The target is Glyoxalase domain-containing protein 5.

Target sequence: MAAVIFTKKILSNHLPKLRLLCRLHQKGNTPQFPDLDPRCKQFSISHIDHIVLTVENVEATVQFYTQALGMDEVTFGQGRKALGFGNQKFNLHQKGKEFEPKAANPTPGSIDICLITNTPISSVITHLRSLDIKIEEGPVQRTGAQGPITSIYLRDPDRNLIEVSNYNDNH

Starting minibinder sequence: QKYNVFGPGFMNDFFRLLAVPKFRSMVKRAMRKKAGAGQKAKARAYRRTAAYRKQMRRLAREFLKSQ

In silico complex, binder last:
């Protein structure tokens, strides 16, 4: 069954791999790739694996994210630190002791990121209030990559802006 | 930078204070007394409690007064 790569006008009987379908659409017997099937991309990025936060103090950052946001402290390499969540992580660089290669301007406080949780925002608010952590804004409606979200905002020790959100679509 | 150890948002300032080595050492000593050395699960459980937050507030006040 070729239902995996349907288009509204084009049906395929079998599509085990996207690469094979692109080859099957080659015109005649001459191998050629300049007119790729619209269902095929040359490549694609699936997701963010990690980003790097450059921070004033690694331990202060670790304590904030583990206590406030329930992230996991990870130690790797020669004692490097990261913060695990879902299938992603934040790698941590101490300002002035960054590991190469690095961002051109590694700057504490320069990050503005949205984190999605399946925990209801009302429960997140209760948790943060029980820890006496200030919620800078929200709950408010915003637009996420896959649709509407309900968001709150807080600051980490370097004053990075952290948005924590639910997707509104429960249908 | 001013620290708000007497009002709302104390824990934001607590995490900023952990950047100060002397304060961080005070916190580590208190955690060793409460949870024991090397007891990571016990320390994590204690950090979820109101007693922990009350103790950290006390330590932050003591530290700032000694400065």
């Amino acid at each position: 069954m070729a239902a995996v790569i349907f288009t509204k006008k084009i049906l395929s009987n079998h599509l085990p791999k996207l690469r094979l379908l692109c080859r099957l659409h080659q015109k005649g017997n001459t191998p050629q790739f300049p007119d790729l099937d619209p269902r095929c991309k040359q490549f694609s990025i699936s997701h963010i694996d990690h980003i790097v936060l450059t921070v004033e103090n690694v331990e202060a950052t670790v304590q904030f994210y583990t206590q406030a946001l329930g992230m996991d402290e990870v130690t790797f390499g020669q004692g490097r630190k990261a913060l695990g969540f879902g299938n992603q992580k934040f790698n941590l660089h101490q300002k002035g002791k960054e590991f190469e290669p690095k961002a051109a301007n590694p700057t504490p406080g320069s990050i503005d990121i949205c984190l999605i949780t399946n925990t209801p925002i009302s429960s997140v608010i209760t948790h943060l209030r029980s820890l006496d952590i200030k919620i800078e804004e929200g709950p408010v409606q915003r637009t996420g990559a896959q649709g509407p979200i309900t968001s709150i905002y807080l600051r980490d020790p370097d004053r990075n802006l952290i948005e924590v959100s639910n997707y509104n679509d429960n249908h | 930078q001013k620290y708000n150890v007497f009002g709302p948002g104390f824990m934001n300032d607590f995490f900023r204070l952990l950047a100060v080595p002397k304060f961080r050492s005070m916190v580590k000593r208190a955690m060793r007394k409460k949870a024991g050395a090397g007891q990571k699960a016990k320390a994590r459980a204690y950090r979820r409690t109101a007693a922990y937050r009350k103790q950290m507030r006390r330590l932050a006040r003591e530290f700032l007064k000694s400065q």

All structures and outcomes here were computed, and none rests on a measured affinity.

Round 1 made three replacements in the starting binder: Phe10→Tyr, Leu18→Ala and Arg53→Trp. In its first helix, the backbone of Phe10 had hydrogen-bonded to target Asp132, and Leu18 had packed against target Ala60 and Gln63. Arg53, in the fourth helix, had touched target Ser130 and Leu131 and hydrogen-bonded to the Ser130 backbone. With these changes, the target was predicted to find the binder a far looser partner. No reliable pose emerged. Shrinking the leucine or losing the arginine's charge could have contributed, but neither was isolated.

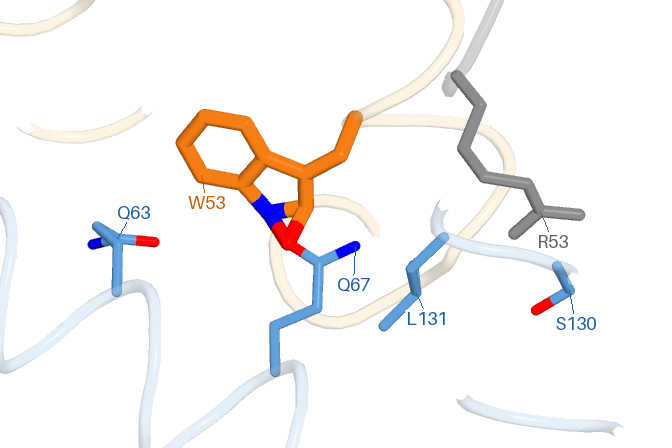
Arg53→Trp near target Gln63, Gln67, Ser130 and Leu131, with the old side chain gray, the new one orange and target residues blue. Only one of the repeated predictions is pictured each time, with dashes for its possible hydrogen bonds; the text goes by what most predictions agree on, which may be fewer bonds.

Round 2 tried Arg47→Tyr in the binder's third helix, where the arginine had lain against target Gln67. The predicted outcome for engagement of the target was essentially no change. Tyrosine also packed on Gln67, so its ring apparently could stand in for arginine in this setting. The starting design remained the parent, the running best on which each round was built.

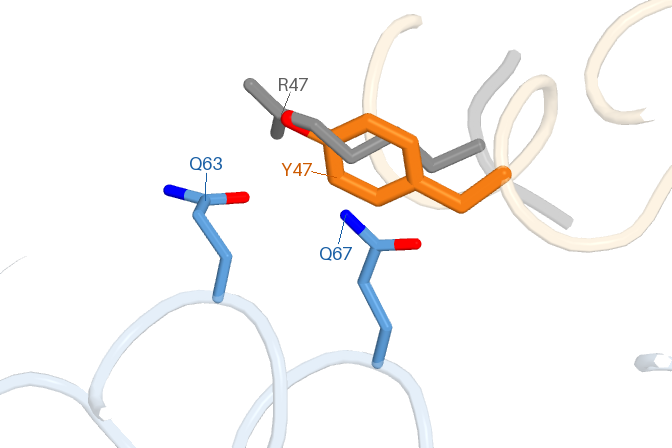
Arg47→Tyr beside target Gln63 and Gln67.

Round 3 combined Phe6→Asp, Phe10→Tyr and Ala43→Ile. Binder Phe6, in a loop, and Ala43, in the third helix, had no lasting contact with the target, while Phe10 had its backbone hydrogen bond to target Asp132. For this set, the model expected binding to rise. Tyr10 hydrogen-bonded to Asp132 and packed against it, although binder Arg57 lost its salt bridge to that residue. Asp6 and Ile43 stayed clear of the target. A hydroxyl suits a carboxylate neighbor, but the gain could not be assigned to tyrosine alone. All three replacements were carried forward.

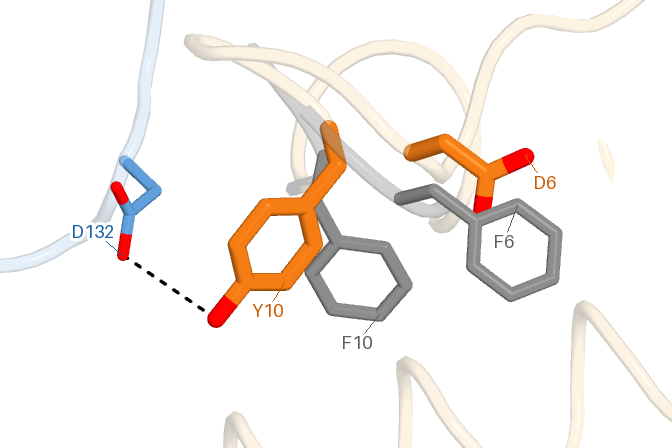
Phe10→Tyr and Phe6→Asp, shown with target Asp132.

Round 4 tested Arg47→Met, at the binder residue that packed on target Gln67. The short version: likely worse binding. Methionine still touched Gln67, so the contacts did not explain the decline. It lacks the polar tip of arginine or tyrosine, which may matter beside a glutamine. The parent was kept.

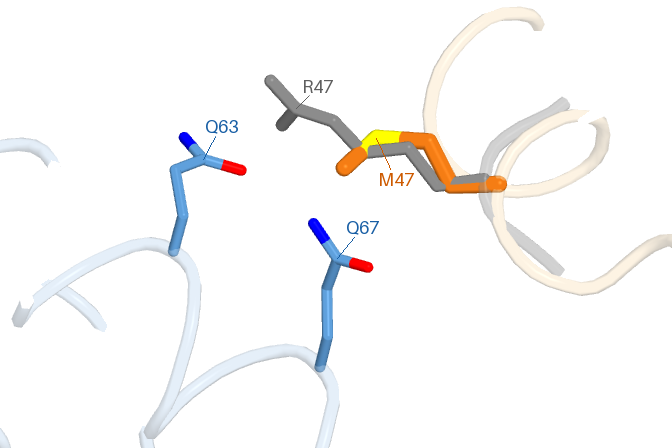
Arg47→Met with target Gln63 and Gln67.

Round 5 put Met11→Phe, Leu18→Glu and Ala19→Arg into the binder's first helix. Met11 had packed on target Leu131 and Asp132, with a backbone-to-backbone hydrogen bond to the latter. Leu18 had rested on target Ala60 and Gln63, and Ala19 had only grazed target Asn57 and Ala60. When these replacements were made, predicted binding went down sharply. The model could not place the binder with confidence. A rigid ring and new charges on a closely packed face were all plausible causes, and the set was dropped.

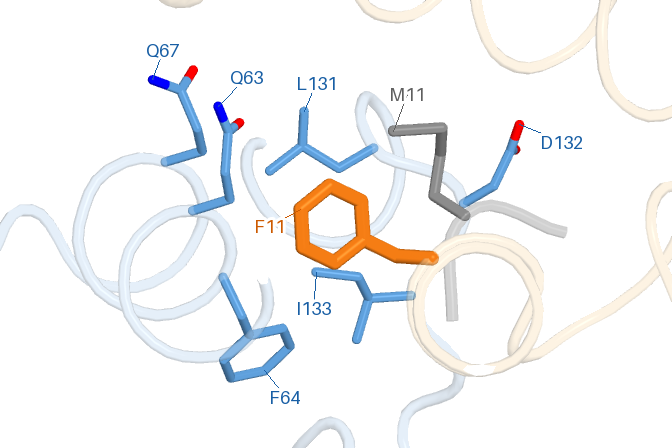
Met11→Phe among target Gln63, Phe64, Gln67, Leu131, Asp132 and Ile133.

Round 6 was Arg53→Gln. The binder's arginine had hydrogen-bonded to the backbone of target Ser130 and packed on Leu131, at the end of a target helix. The computed outcome was a large loss of binding. Yet glutamine kept both interactions, and target Asp132 even gained a backbone hydrogen bond from binder Tyr10 and a salt bridge from binder Arg57. The contacts therefore left the loss unexplained. One possibility was that this acidic neighborhood favored a positive charge at position 53. Arg53 stayed.

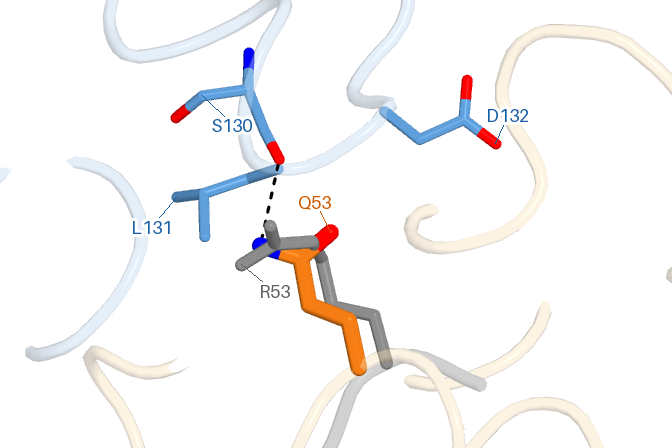
Arg53→Gln next to target Ser130, Leu131 and Asp132.

Round 7 introduced Tyr52→Asn in the binder's fourth helix, where tyrosine had both packed on target Gln67 and hydrogen-bonded to it. With asparagine engineered in, the target was expected to find the binder a much looser partner. No dependable pose was obtained. Asparagine can form hydrogen bonds, but it probably lacked the reach and broad surface of the ring. The parent was unchanged.

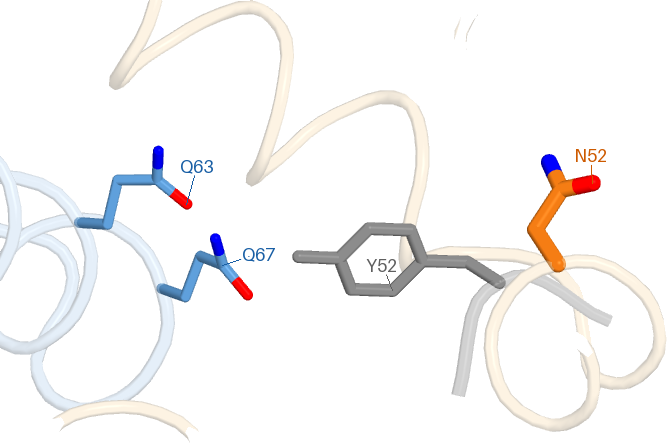
Tyr52→Asn laid onto the parent's pose, with target Gln63 and Gln67.

Round 8 brought together Tyr10→Phe, Ala35→Phe and Arg58→Ala. Binder Tyr10 had hydrogen-bonded to and packed on target Asp132, whereas Ala35 in the second helix and Arg58 in the fourth had no persistent target contact. The modelled effect on engagement was no real change. Phe10 made a backbone hydrogen bond to Asp132, and the other new residues stayed off the target. Binder Arg57 regained its salt bridge to Asp132, while binder Tyr52 lost its hold on target Gln67. These shifts may have offset one another, and the hydroxyl at position 10 appeared dispensable in this combination. None of the replacements was retained.

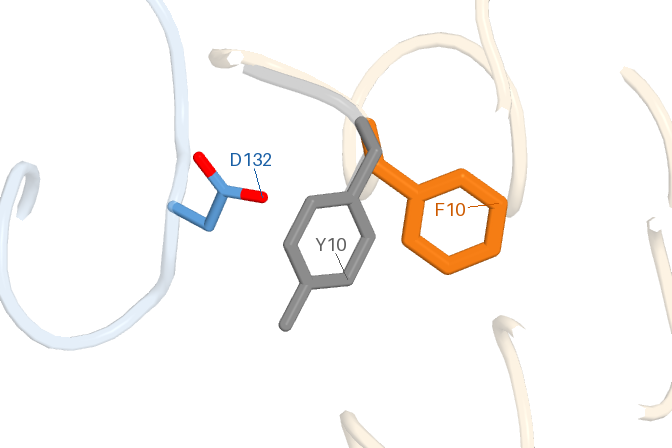
Tyr10→Phe beside target Asp132.

Round 9 tried Tyr52→Leu, again replacing the binder ring that packed on and hydrogen-bonded to target Gln67. For this replacement, the model expected binding to fall steeply. It found no convincing pose. Since neither a small polar residue nor an aliphatic one had substituted, the position seemed to need tyrosine's size, perhaps with its hydroxyl. Round 8 had tolerated losing the Gln67 contacts, so the ring may also have supported the binder's own fold. Tyr52 was kept.

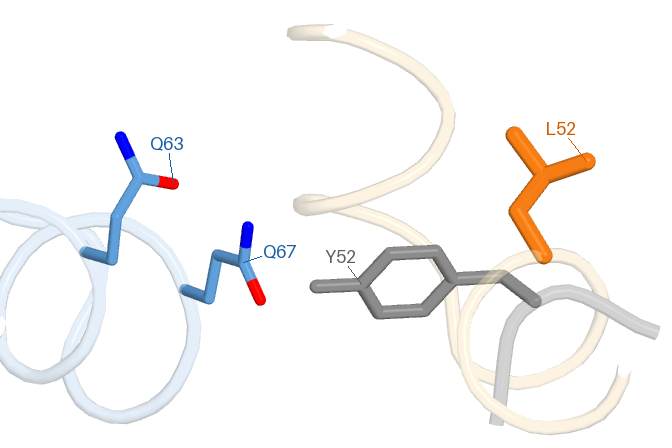
Tyr52→Leu near target Gln63 and Gln67.

Round 10 made Leu18→Lys on its own. The binder's leucine had covered Ala60 and Gln63 on a target helix. In short: likely much worse binding. The complex had no trustworthy pose. Despite the nearby target Glu59, a charged amine was probably a poor match for the small nonpolar surface of Ala60. A need for leucine's hydrophobic bulk would also fit the alanine and glutamate variants, though those came with other changes. The parent stood.

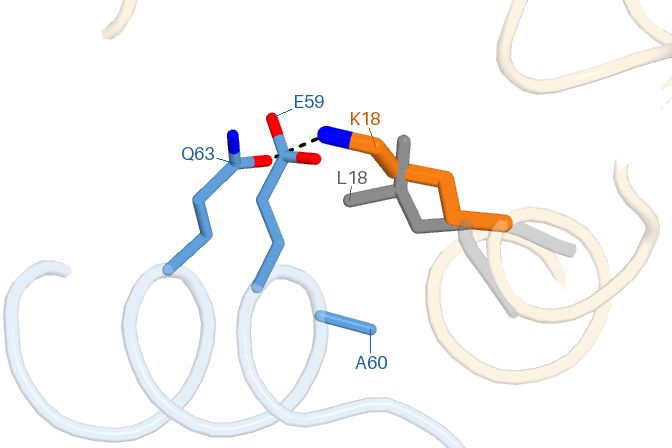
Leu18→Lys with target Glu59, Ala60 and Gln63.

Round 11 combined Gly9→Lys, Met11→Glu and Ala19→Thr. Binder Gly9, in the loop before the first helix, had brushed target Asp132, Ile133 and Lys134. Met11 had packed on target Leu131 and Asp132 and bonded to the Asp132 backbone, and Ala19 had lightly touched target Asn57 and Ala60. With these in the binder, computed binding dropped a long way. No pose could be assigned confidently. Glutamate might have been repelled by Asp132, or lysine might have crowded the target loop, but the effects were inseparable. The set was discarded.

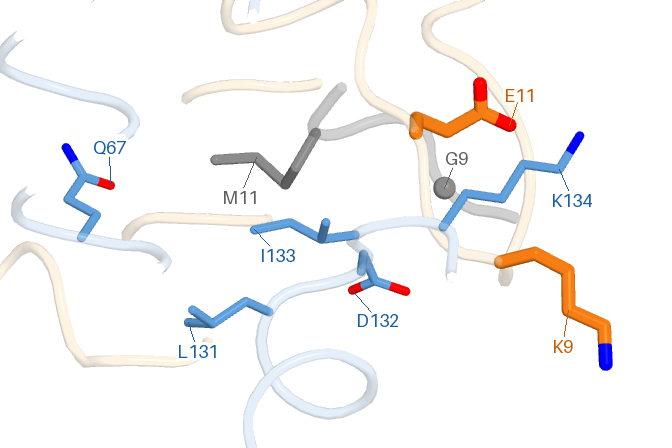
Met11→Glu and Gly9→Lys laid onto the parent's pose, with target Gln67, Leu131, Asp132, Ile133 and Lys134.

Round 12 tested Asn4→Asp in the binder's N-terminal loop, where asparagine had made no regular contact with the target. The predicted outcome was a gain in binding. Aspartate made no such contact either, but binder Arg53 now formed a salt bridge with target Asp132. The effect was presumably indirect, perhaps through the loop's conformation or the charge balance of this very basic binder. Asp4 became part of the parent.

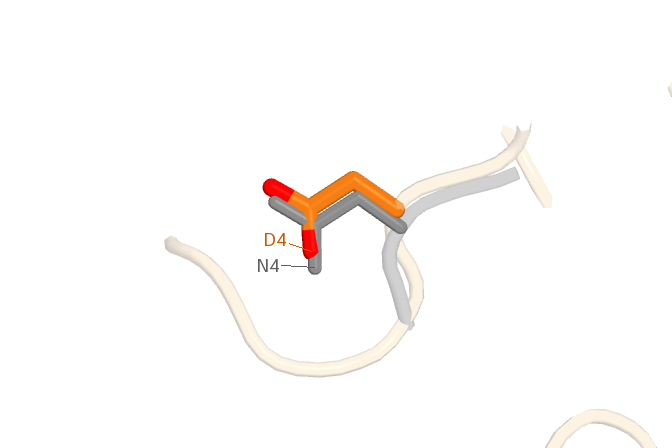
Asn4→Asp, with no target residue close enough to be drawn.

Round 13 applied Arg47→Tyr to this newer parent, in which the binder's arginine packed on both Gln63 and Gln67 of the target. With tyrosine in place, the target was predicted to find the binder a far looser partner. Tyr47 touched only Gln67, while binder Arg53 added packing on target Asp132. The same replacement had been neutral in round 2, when arginine had no Gln63 contact to lose, so its cost apparently depended on the surrounding design. Arg47 was retained.

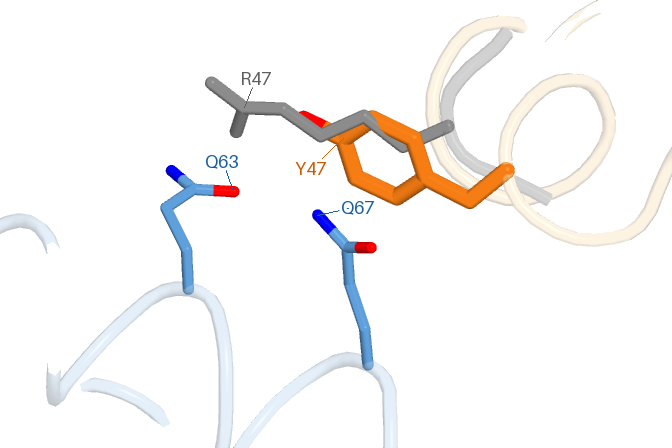
Arg47→Tyr in the newer parent, beside target Gln63 and Gln67.

Round 14 was Ala19→Leu, toward the end of the binder's first helix. Alanine had only skimmed target Glu56, Asn57 and Ala60. The computed outcome for engagement of the target was an improvement. Leucine packed on Glu56 and Pro157, in separate target loops, and probably filled space that a methyl group could not reach. The arginine and threonine tried here earlier had come with other changes and offered no clean comparison. Leu19 was carried forward.

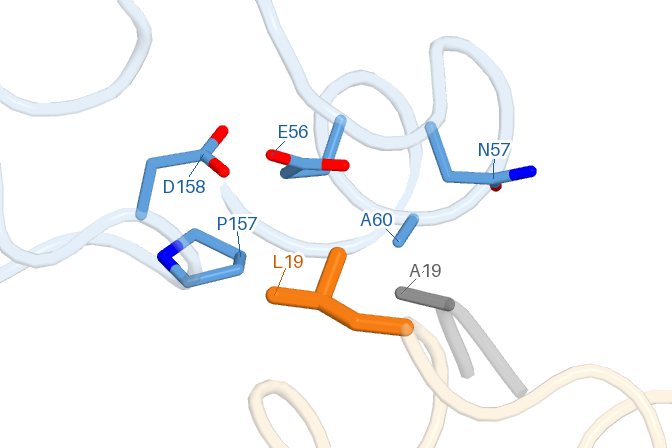
Ala19→Leu among target Glu56, Asn57, Ala60, Pro157 and Asp158.

Round 15 made Gly9→Asn, Tyr10→Phe and Val20→Pro. Binder Gly9 had been in slight contact with target Asp132, Ile133 and Lys134. Tyr10 had held Asp132 through packing and hydrogen bonds, including one between backbones, and Val20, in the loop after the first helix, had no stable target contact. The model expected binding to fall heavily. It gave no credible pose. Phenylalanine had been tolerated in round 8, which cast suspicion on losing the flexible glycine or adding a rigid proline, without settling the matter. The parent was kept.

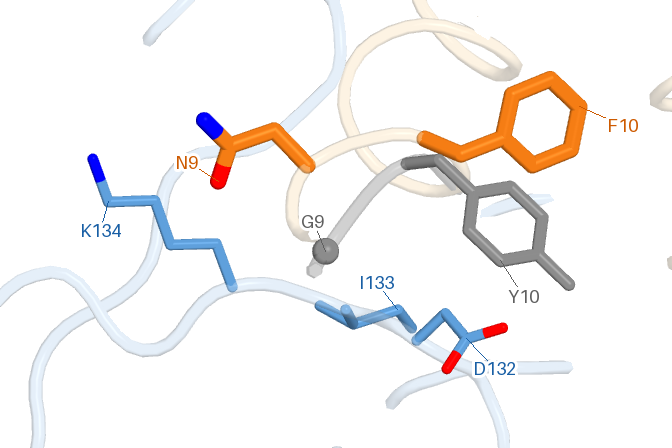
Gly9→Asn and Tyr10→Phe near target Asp132, Ile133 and Lys134.

Round 16 tried Asn12→Gln in the binder's first helix. Asparagine had packed on target Ile133 and Lys134 and hydrogen-bonded to the Lys134 backbone. The short version: likely no change in binding. The longer glutamine still touched Lys134 but bonded to the backbone of target Arg155 instead. Binder Phe15 traded target Pro157 for Ile133, binder Leu19 reached target Asp158, and binder Arg16 came close to the like-charged target Arg159. The gains and losses seemed to cancel, and Asn12 stayed.

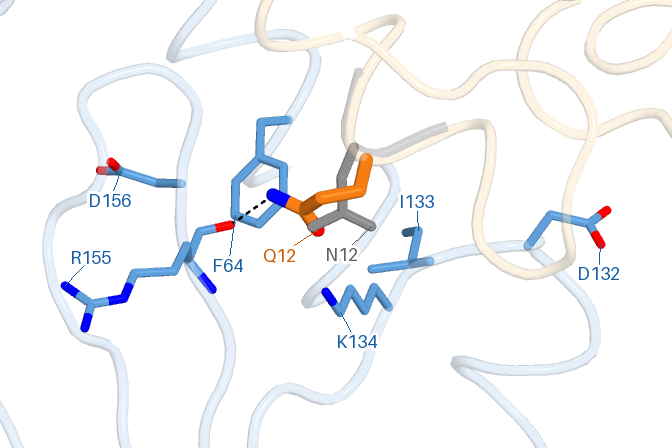
Asn12→Gln with target Phe64, Asp132, Ile133, Lys134, Arg155 and Asp156.

The best design overall came from round 14 and carried Asn4→Asp, Phe6→Asp, Phe10→Tyr, Ala19→Leu and Ala43→Ile. It had a confidently modelled interface and was predicted to bind far better than the start.

Final sequence: QKYDVDGPGYMNDFFRLLLVPKFRSMVKRAMRKKAGAGQKAKIRAYRRTAAYRKQMRRLAREFLKSQ

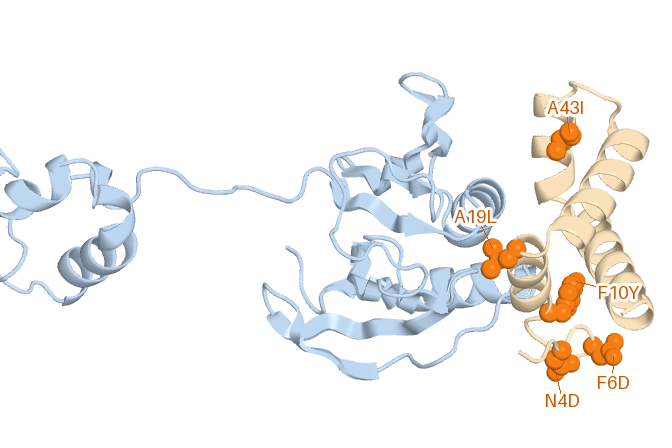
The whole final complex, with the target pale blue, the binder pale orange and side chains that differ from the start as orange spheres.

The predictions favored a binder whose first helix carried much of the interface. Binder positions 10 and 11 made backbone hydrogen bonds to target Asp132, with an aromatic residue at 10 and methionine at 11, and either amide served at 12 to reach the target backbone. Binder Phe15, never varied, covered target Gln63, Phe64, Gln67 and Pro157, with Arg16 also on Pro157. Leucine was favored at 18, over target Ala60 and Gln63, and at 19, against target Glu56 and Pro157.

Around that helix, the model preferred long or aromatic side chains with polar ends: binder Arg47 on target Gln63 and Gln67, Tyr52 on Gln67, and Arg53 by target Ser130, Leu131 and Asp132. Binder Arg24 on target Asn57 and the salt bridge from binder Lys28 to target Glu59 were present but untested. Aspartate at binder position 4 was favored without touching the target.

The predictions argued against lysine at 18, smaller residues at 52, glutamine at 53, and methionine or, in the improved binder, tyrosine at 47. Replacing binder Gly9 or Met11 and placing proline at 20 also looked risky, though these were seen only in combinations.